Designing a minibinder against the thioesterase THEM4

The target is acyl-coenzyme A thioesterase THEM4 from Burkholderiaceae, possibly a single domain of the protein. The binder is a helical miniprotein of 94 residues.

Target sequence: MAEAGIEAAMPQAAESSSGSAVPEGFVPLRQPGGYMANFGQLYLNRERRTLAVRIDESHLNNLGIPHGGMLATLADTAIGMMMSLETGREKSAVTANLSLDFLDSARLGDWVEARVEFDKLGSRLRYGSCRLVSGERCLLRATAIFAVLGPRS

Starting binder: SSSSGPSSADEVEKRLRLHQRILQLMMETAEEVDKTGDPEFDKLMDRLIKIFLKLRGGEGTVEELEKELDEVMEEYEKKKKKSKKKKKKKKKHK

Structure prediction before any mutation:
């Protein structure tokens, strides 16, 4: 009985879990449904517009580094989720453009943060970007345009 | 050496150009929605998103989608002319 759109991906804080090296300000998110259900534990720092994950074996490609598609999914999800939180989401949106530059590699066990910035939050198009970082390394730079489906009153 | 025929490369290029045109008009139309709040520009956005989703889903030929986009572009330009006339009228009555 899933509806189309991103309503099922609405972020909710989960009960705090005792995991080593979870930086201050991050809270675990409840396990989302659908595509993201098996992505691994996501963490949110709403004040810093940051979504984070710790790299585990399920994220790796055959070379032992995070799969490019996994990182792309993290970037897309982070930008979309922060936009939803900022705009008081009552409308679904779809990704109209996602551009990525892969700049460096994370490794198994790394803490990866998707730090989001809003370029413009219009009523029908939302423009944002993020950097995926681990420590001082910037792994990936992404930009995205989201199209808001249908106006709502 | 090239193994792809010209028709295959031409089709990819046409689809890329169509995507770029759709996105550009979406950006312009969304700006008009934000500036004016005119529901007619919202309706144009709905049509543009439909064309975009057809392109993504492989529905219709590039030529058919280009015709749909041209129709939206013509309506966009017509509505934008009406909006300019309204702004000029308000300037004269200040």
């Amino acid at each position: 009985m899933a509806e189309a759109g991103i309503e099922a991906a609405m972020p909710q804080a989960a009960e705090s879990s005792s995991g080593s090296a979870v930086p201050e300000g991050f809270v675990p998110l409840r396990q989302p449904g659908g595509y993201m259900a098996n992505f691994g534990q996501l963490y949110l720092n709403r004040e810093r517009r940051t979504l984070a994950v710790r790299i585990d074996e399920s994220h790796l490609n055959n070379l032992g580094i995070p799969h490019g598609g996994m990182l792309a999914t993290l970037a897309d999800t982070a930008i979309g989720m922060m936009m939803s939180l900022e705009t008081g989401r009552e409308k679904s949106a779809v990704t109209a453009n996602l551009s990525l530059d892969f700049l460096d590699s994370a490794r198994l066990g790394d803490w990866v943060e998707a730090r989001v910035e809003f370029d413009k939050l219009g009523s029908r198009l939302r423009y944002g970007s993020c950097r995926l970082v681990s420590g001082e390394r910037c792994l990936l730079r992404a930009t995205a345009i989201f199209a808001v489906l249908g106006p709502r009153s | 050496s090239s193994s792809s025929g010209p028709s295959s490369a031409d089709e990819v290029e046409k689809r890329l150009r169509l995507h770029q045109r759709i996105l550009q008009l979406m950006m312009e139309t969304a700006e008009e929605v934000d500036k004016t709040g005119d529901p007619e520009f919202d309706k144009l956005m709905d049509r543009l998103i439909k064309i975009f989703l057809k392109l993504r889903g492989g529905e219709g030929t590039v030529e058919e989608l280009e015709k749909e986009l041209d129709e939206v572009m013509e309506e966009y330009e017509k509505k934008k002319k009406k909006s300019k006339k309204k702004k000029k009228k308000k300037k004269k009555h200040k």

The target's site is a largely nonpolar patch of strands: Val94 to Asn97, Leu125, Tyr127, Ile145, Ala147 and Val148. Loops bordering it supply Gly122, Ser123, Arg124, Leu149 and Gly150. The binder faces it with its first two helices. Below, residues numbered 94 and up are the target's, and lower numbers are the binder's.

All structures and shifts in binding here come from computation, and none has been checked by experiment. Each design is built on, and compared with, the best so far, called the parent.

1. Does phenylalanine in place of Met45 make a better or a worse binder? Result: a better one, by prediction. From the second helix, the ring rests against the target's Arg124 and Leu125, as methionine does. The partners are the same, so the gain may come from a broader, stiffer side chain fitting them more closely. This design becomes the parent.

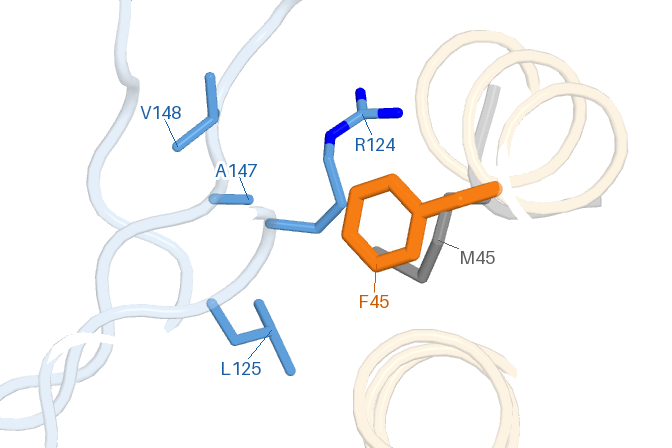
Phenylalanine (orange, new) in place of Met45 (gray, old), with the target's Arg124, Leu125, Ala147 and Val148 in blue. Dashes in these pictures mark polar contacts in a single prediction; the discussion ignores those that don't recur across predictions.

2. What is the verdict on valine in place of Asp46, methionine in place of Ile49 and isoleucine in place of Leu53? Result: a predicted hindrance. Met49 reaches Ala147 as well as Leu149, Met27 picks up Ile145, and position 53 still only grazes Leu149. But valine cannot keep Asp46's salt bridge to Arg124, and Asp42 loses its backbone hydrogen bond to that arginine. The polar losses plausibly outweigh the added packing, and the parent stays.

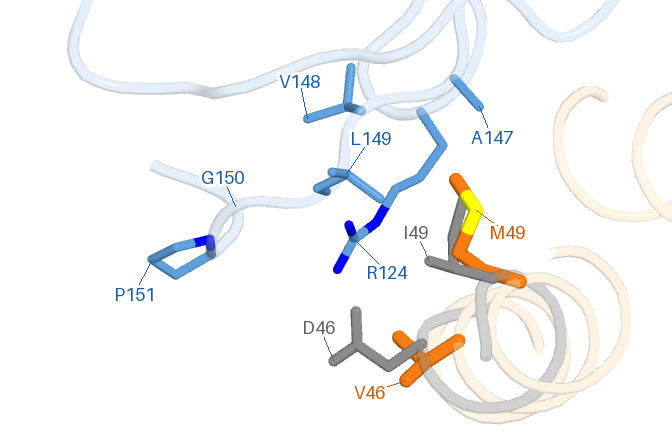
Methionine at 49 and valine at 46, near the target's Arg124, Ala147 and Leu149.

3. Claim: leucine in place of Phe45 improves on the parent. Agree or disagree? Result: disagree; it is predicted to bind worse. Leucine touches Arg124 but misses Leu125, and Ile49 loses Leu149. Both methionine and phenylalanine reach Leu125, which suggests that this position needs length as well as a nonpolar surface. Phe45 stays.

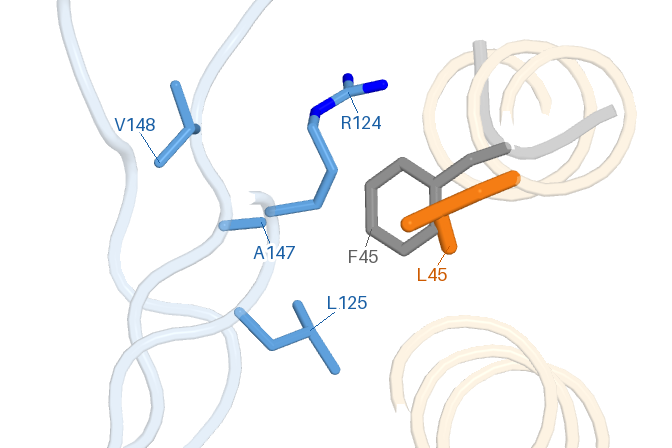
Leucine in place of Phe45, beside the target's Arg124 and Leu125.

4. What happens to binding with threonine in place of Ser8, glutamine in place of Met27 and alanine in place of Lys90? Result: it is expected to stay put. Positions 8 and 90 have no lasting hold on the target. On the first helix, Gln27 keeps methionine's contact with Leu125 and trades packing against Tyr127 for a hydrogen bond to it. Asp42's backbone bond to Arg124 disappears. None of the changes is kept.

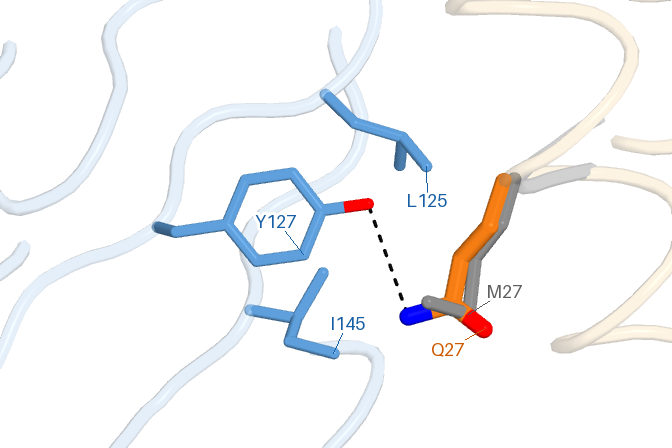
Glutamine in place of Met27, with the target's Leu125, Tyr127 and Ile145.

5. Is the binder better or worse with glutamine in place of Met27 and asparagine in place of Asp42? Result: neither; the prediction is comparable. Gln27 now contacts only Leu125. On the second helix, Asn42 offers Arg124 a hydrogen bond instead of aspartate's salt bridge and backbone bond. The charge at 42 seems dispensable, perhaps because Asp46 also pairs with the arginine. The parent is unchanged.

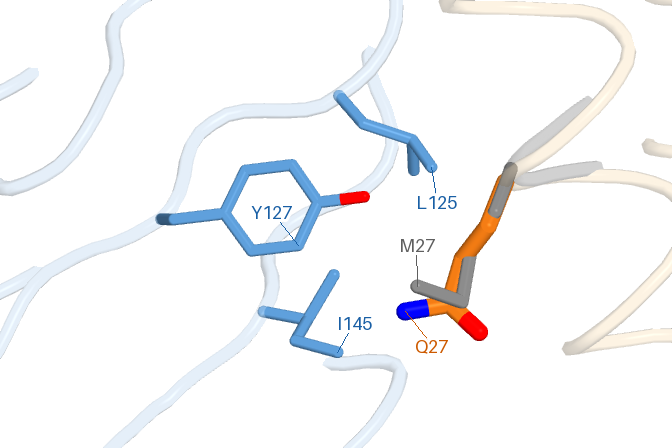
Glutamine at 27, near the target's Leu125 and Tyr127.

6. Is glutamine in place of Met27, on its own, a help or a hindrance? Result: neither, in the model. Glutamine lies against Leu125 and hydrogen-bonds to Tyr127, where methionine packs against both. The two side chains are similar in length, and tyrosine offers both a ring and a hydroxyl, which may be why either suits. Met27 remains for now.

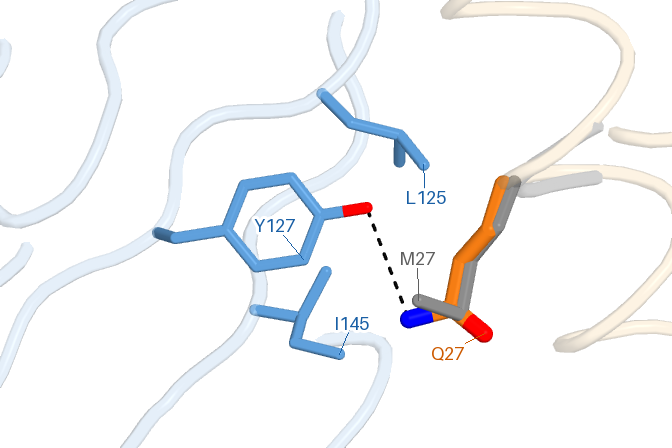
The lone change from Met27 to glutamine, beside the target's Leu125, Tyr127 and Ile145.

7. Claim: methionine in place of Leu23, proline in place of Asp42 and tyrosine in place of Phe52 give a better binder. Agree? Result: disagree; predicted binding is far worse. In the parent, Leu23 brushes Ala96 and Ile145, Asp42 holds Arg124, and Phe52 covers Val94 and Ala96. The new binder cannot be placed reliably, so its contacts are unknown. Proline may distort the helix, or tyrosine's hydroxyl may suit the nonpolar patch poorly. All three changes are dropped.

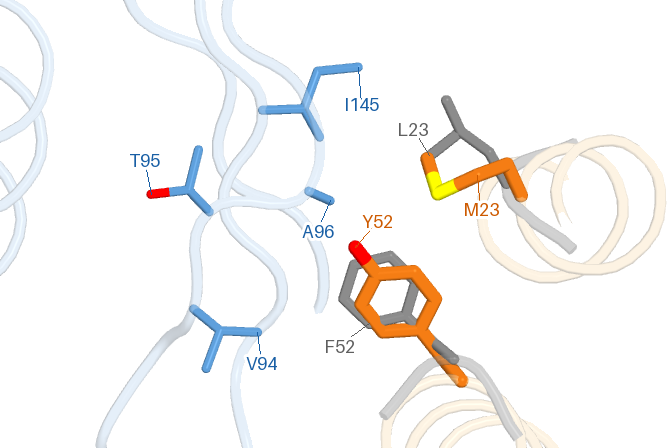
Tyrosine at 52 and methionine at 23, with the target's Val94, Thr95, Ala96 and Ile145.

8. What happens with methionine in place of Arg15 and isoleucine in place of Val33? Result: predicted binding goes up sharply. Both sit on the first helix. Position 15 makes no persistent target contact either way, and Ile33 only skims Ser123 and Arg124, whereas valine rests against Arg124. The contacts do not explain the gain, and neither change can be credited alone. The pair enters the parent.

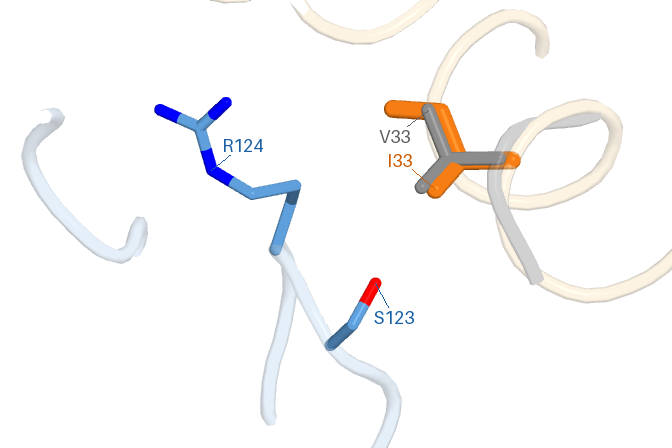
Isoleucine in place of Val33, next to the target's Ser123 and Arg124.

9. Do glutamate in place of Asp46, valine in place of Ile49 and leucine in place of Arg56 make a better or a worse binder? Result: neither; modelled binding is comparable. Glutamate preserves the salt bridge to Arg124. The smaller Val49 gives up firm contact with Leu149 for light touches on Arg124, Val148 and Leu149, and position 56 stays marginal, near Val94. Keeping the acid may be why this fares better than design 2. The parent stands.

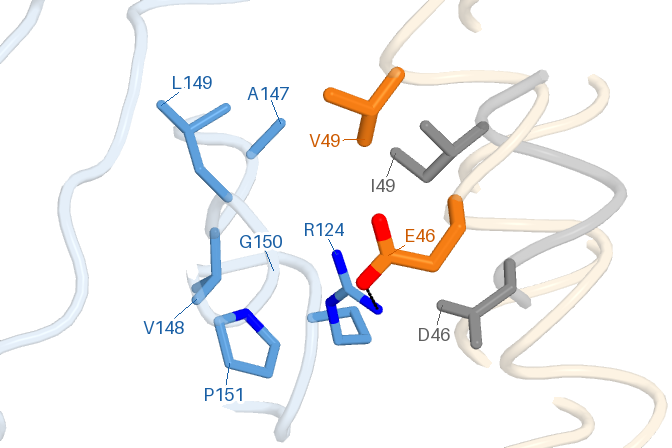
Valine at 49 and glutamate at 46, near the target's Arg124, Val148 and Leu149.

10. What is the verdict on lysine in place of Met73: help, hindrance or neither? Result: neither, as computed. This position lies on the third helix, and neither side chain engages the target, so adding a charge here probably matters little to the interface. Met73 stays.

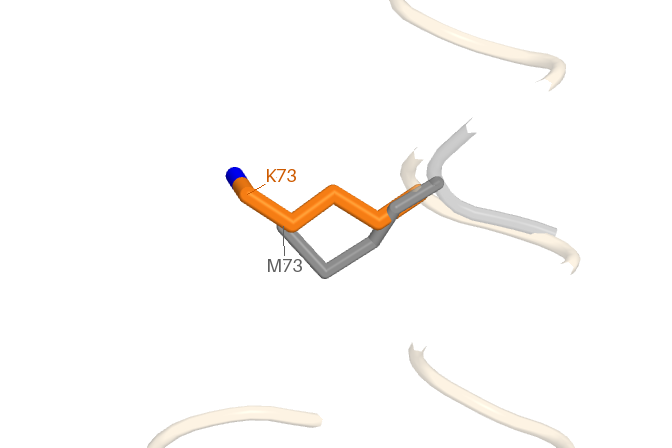
Lysine in place of Met73, with no target residue close enough to draw.

11. Claim: glycine in place of Ala30, tyrosine in place of Phe45 and proline in place of Asp46 beat the parent. Agree or disagree? Result: disagree; the design is predicted to bind far worse. Tyr45 keeps the ring's contacts and adds a hydrogen bond to the backbone of Val148. However, Gly30 retains only a faint touch on Arg124 and Leu125, Met27 loses Leu125, and Pro46 forfeits the salt bridge. Glycine and proline also tend to destabilize helices, so tyrosine need not be at fault. Nothing carries forward.

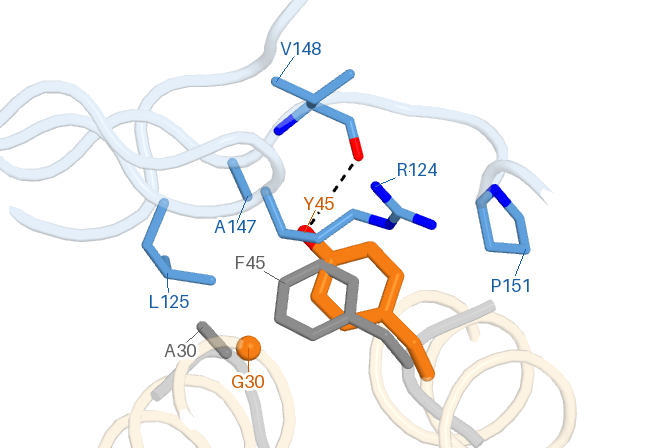
Tyrosine at 45 and glycine at 30, with the target's Arg124, Leu125 and Val148.

12. What happens to binding with threonine in place of Asp34? Result: it is predicted to fall steeply. From the first helix, aspartate hydrogen-bonds to both the side chain and the backbone of Ser123. Threonine makes no sustained contact, presumably because its short, branched side chain cannot stand in for the carboxylate. As this is the only change, it points to Asp34 as an anchor, and Asp34 is retained.

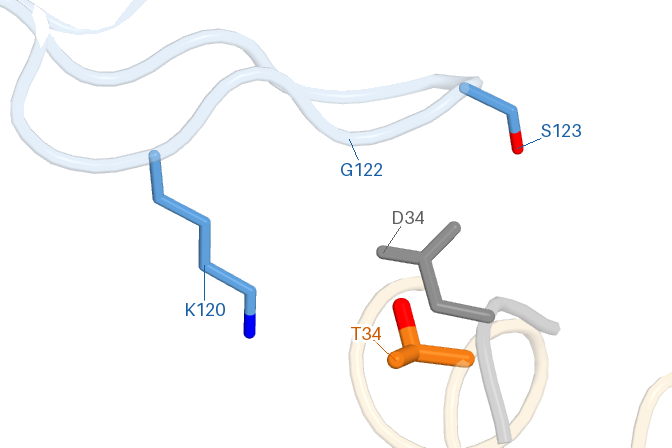
Threonine in place of Asp34, facing the target's Lys120, Gly122 and Ser123.

13. Is the binder better or worse with alanine in place of Phe45, glutamate in place of Asp46 and tyrosine in place of Ile49? Result: far worse, by prediction. No dependable binding arrangement emerges. Glu46 is tolerated in design 9, so suspicion falls on losing the ring against Arg124 and Leu125, or on crowding Leu149 with tyrosine. The parent stays.

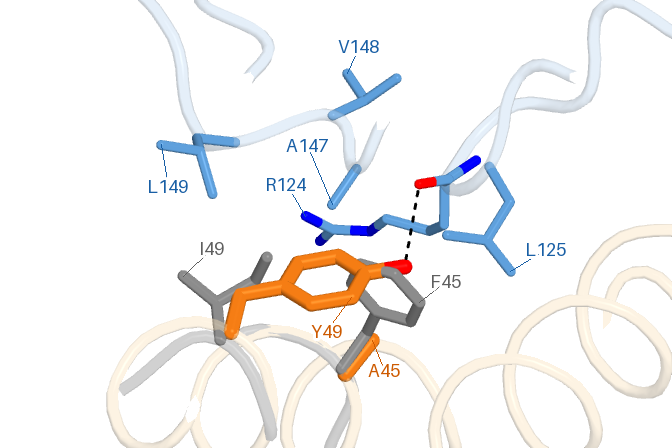
Tyrosine at 49 and alanine at 45, near the target's Arg124, Leu125 and Leu149.

14. Does phenylalanine in place of Ala30 help or hinder? Result: a large predicted hindrance. Alanine's methyl group sits against Leu125, whereas with phenylalanine the model finds no convincing fit to the target. The first helix probably passes too close here to admit a ring. Ala30 is kept.

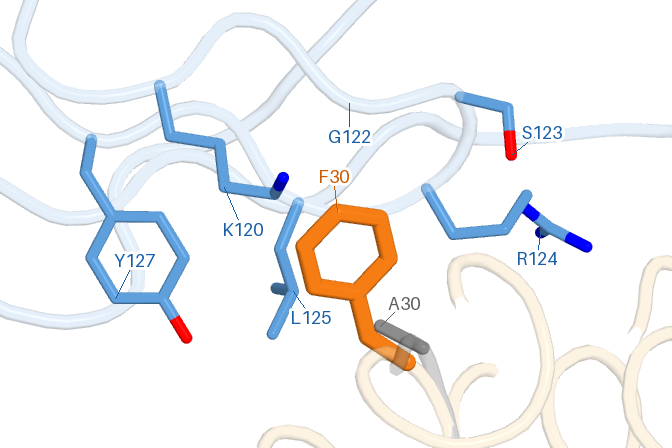
Phenylalanine in place of Ala30, beside the target's Ser123, Arg124, Leu125 and Tyr127.

15. Claim: alanine in place of Leu23, with glutamine in place of both Asp34 and Asp46, binds better. Agree? Result: disagree; it is expected to bind far worse. In the parent, Leu23 lies against Asn97 and Ile145, Asp34 bonds to Ser123, and Asp46 pairs with Arg124. The new complex is too uncertain to read. Design 12 suggests that losing Asp34 could be enough, though the other changes may contribute. None is kept.

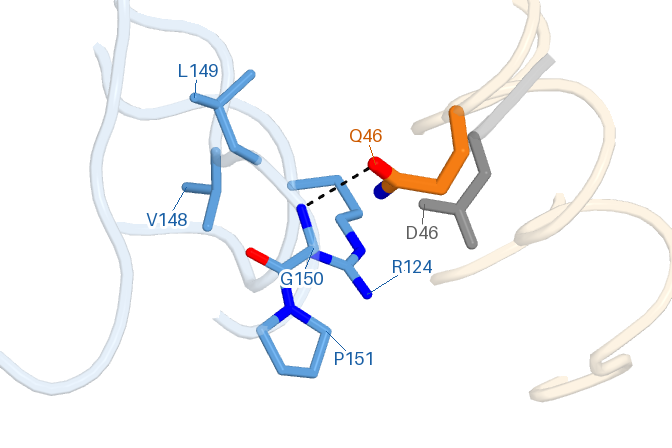
Glutamine in place of Asp46, near the target's Arg124, Val148 and Leu149.

16. What happens with leucine in place of Phe52? Result: predicted binding holds about steady. From the second helix, leucine covers Ala96 as phenylalanine does, and Ile49 gains contact with Ala147. This spot appears content with a nonpolar side chain, ring or not. The parent keeps Phe52.

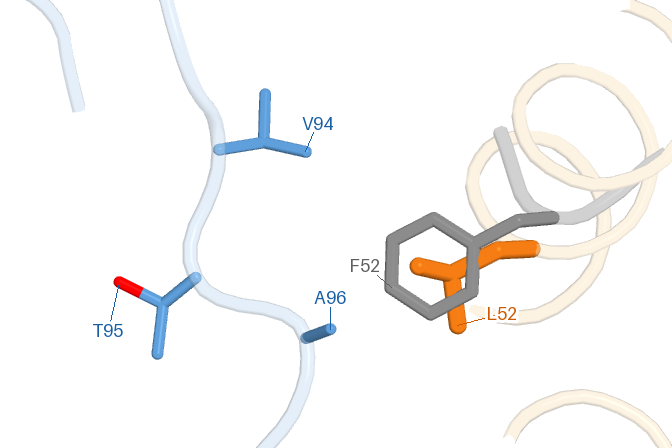
Leucine in place of Phe52, over the target's Val94, Thr95 and Ala96.

17. Does glutamine in place of both Met27 and Arg56, with alanine in place of Glu74, make a better or a worse binder? Result: a better one, as modelled. Gln27 keeps Leu125 but loses Tyr127. Gln56 grazes Thr95, where arginine grazes Val94 too, and position 74 on the third helix has no regular target contact. These contacts leave the gain unexplained. Gln27 alone is neutral on an earlier parent, so the credit stays with the set, which is adopted.

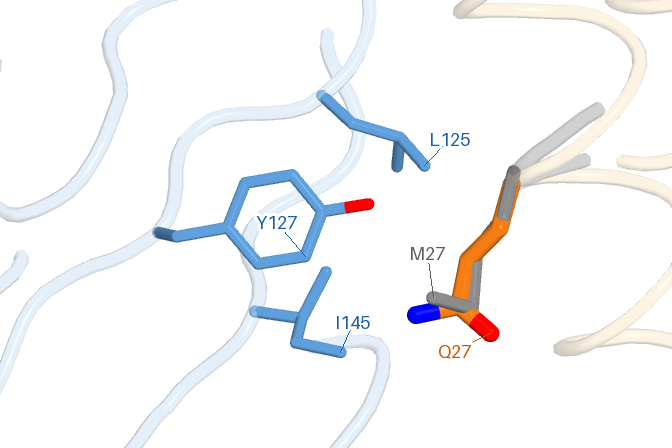
Glutamine in place of Met27, alongside the target's Leu125, Tyr127 and Ile145.

Design 17 is the best overall. It carries Met15, Gln27, Ile33, Phe45, Gln56 and Ala74, has a confidently modelled interface, and is predicted to bind far better than the starting binder.

Final binder: SSSSGPSSADEVEKMLRLHQRILQLMQETAEEIDKTGDPEFDKLFDRLIKIFLKLQGGEGTVEELEKELDEVMAEYEKKKKKSKKKKKKKKKHK

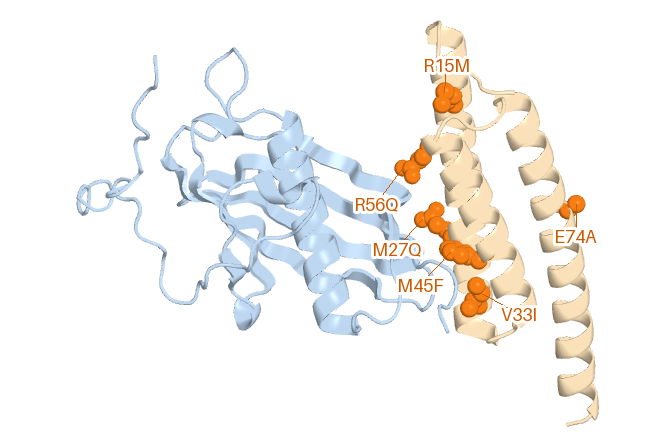
The whole final complex, with the target in pale blue, the binder in pale orange and side chains that differ from the start as orange spheres.

So what does this target want? The predictions favor a binder that grips the stretch from Ser123 to Leu125: aspartate at 34 to hydrogen-bond with Ser123, a small alanine at 30 against Leu125, and phenylalanine at 45 across Arg124 and Leu125, reaching Ala147 in the final model. They also favor an acid at 46 for Arg124, although that position is only ever changed alongside others.

Around this core, the final model has His19 bonding to the backbone of Ala96, Leu23 against Asn97 and Ile145, and Ile33 against Arg124. There appears to be latitude for methionine or glutamine at 27, aspartate or asparagine at 42, isoleucine or valine at 49, and phenylalanine or leucine at 52. Met15 with Ile33, and Gln27 with Gln56 and Ala74, are favored as sets. The predictions argue against bulk at 30, a shorter side chain at 45 and giving up Asp34, and, less directly, against proline or glycine in the helices that meet the target.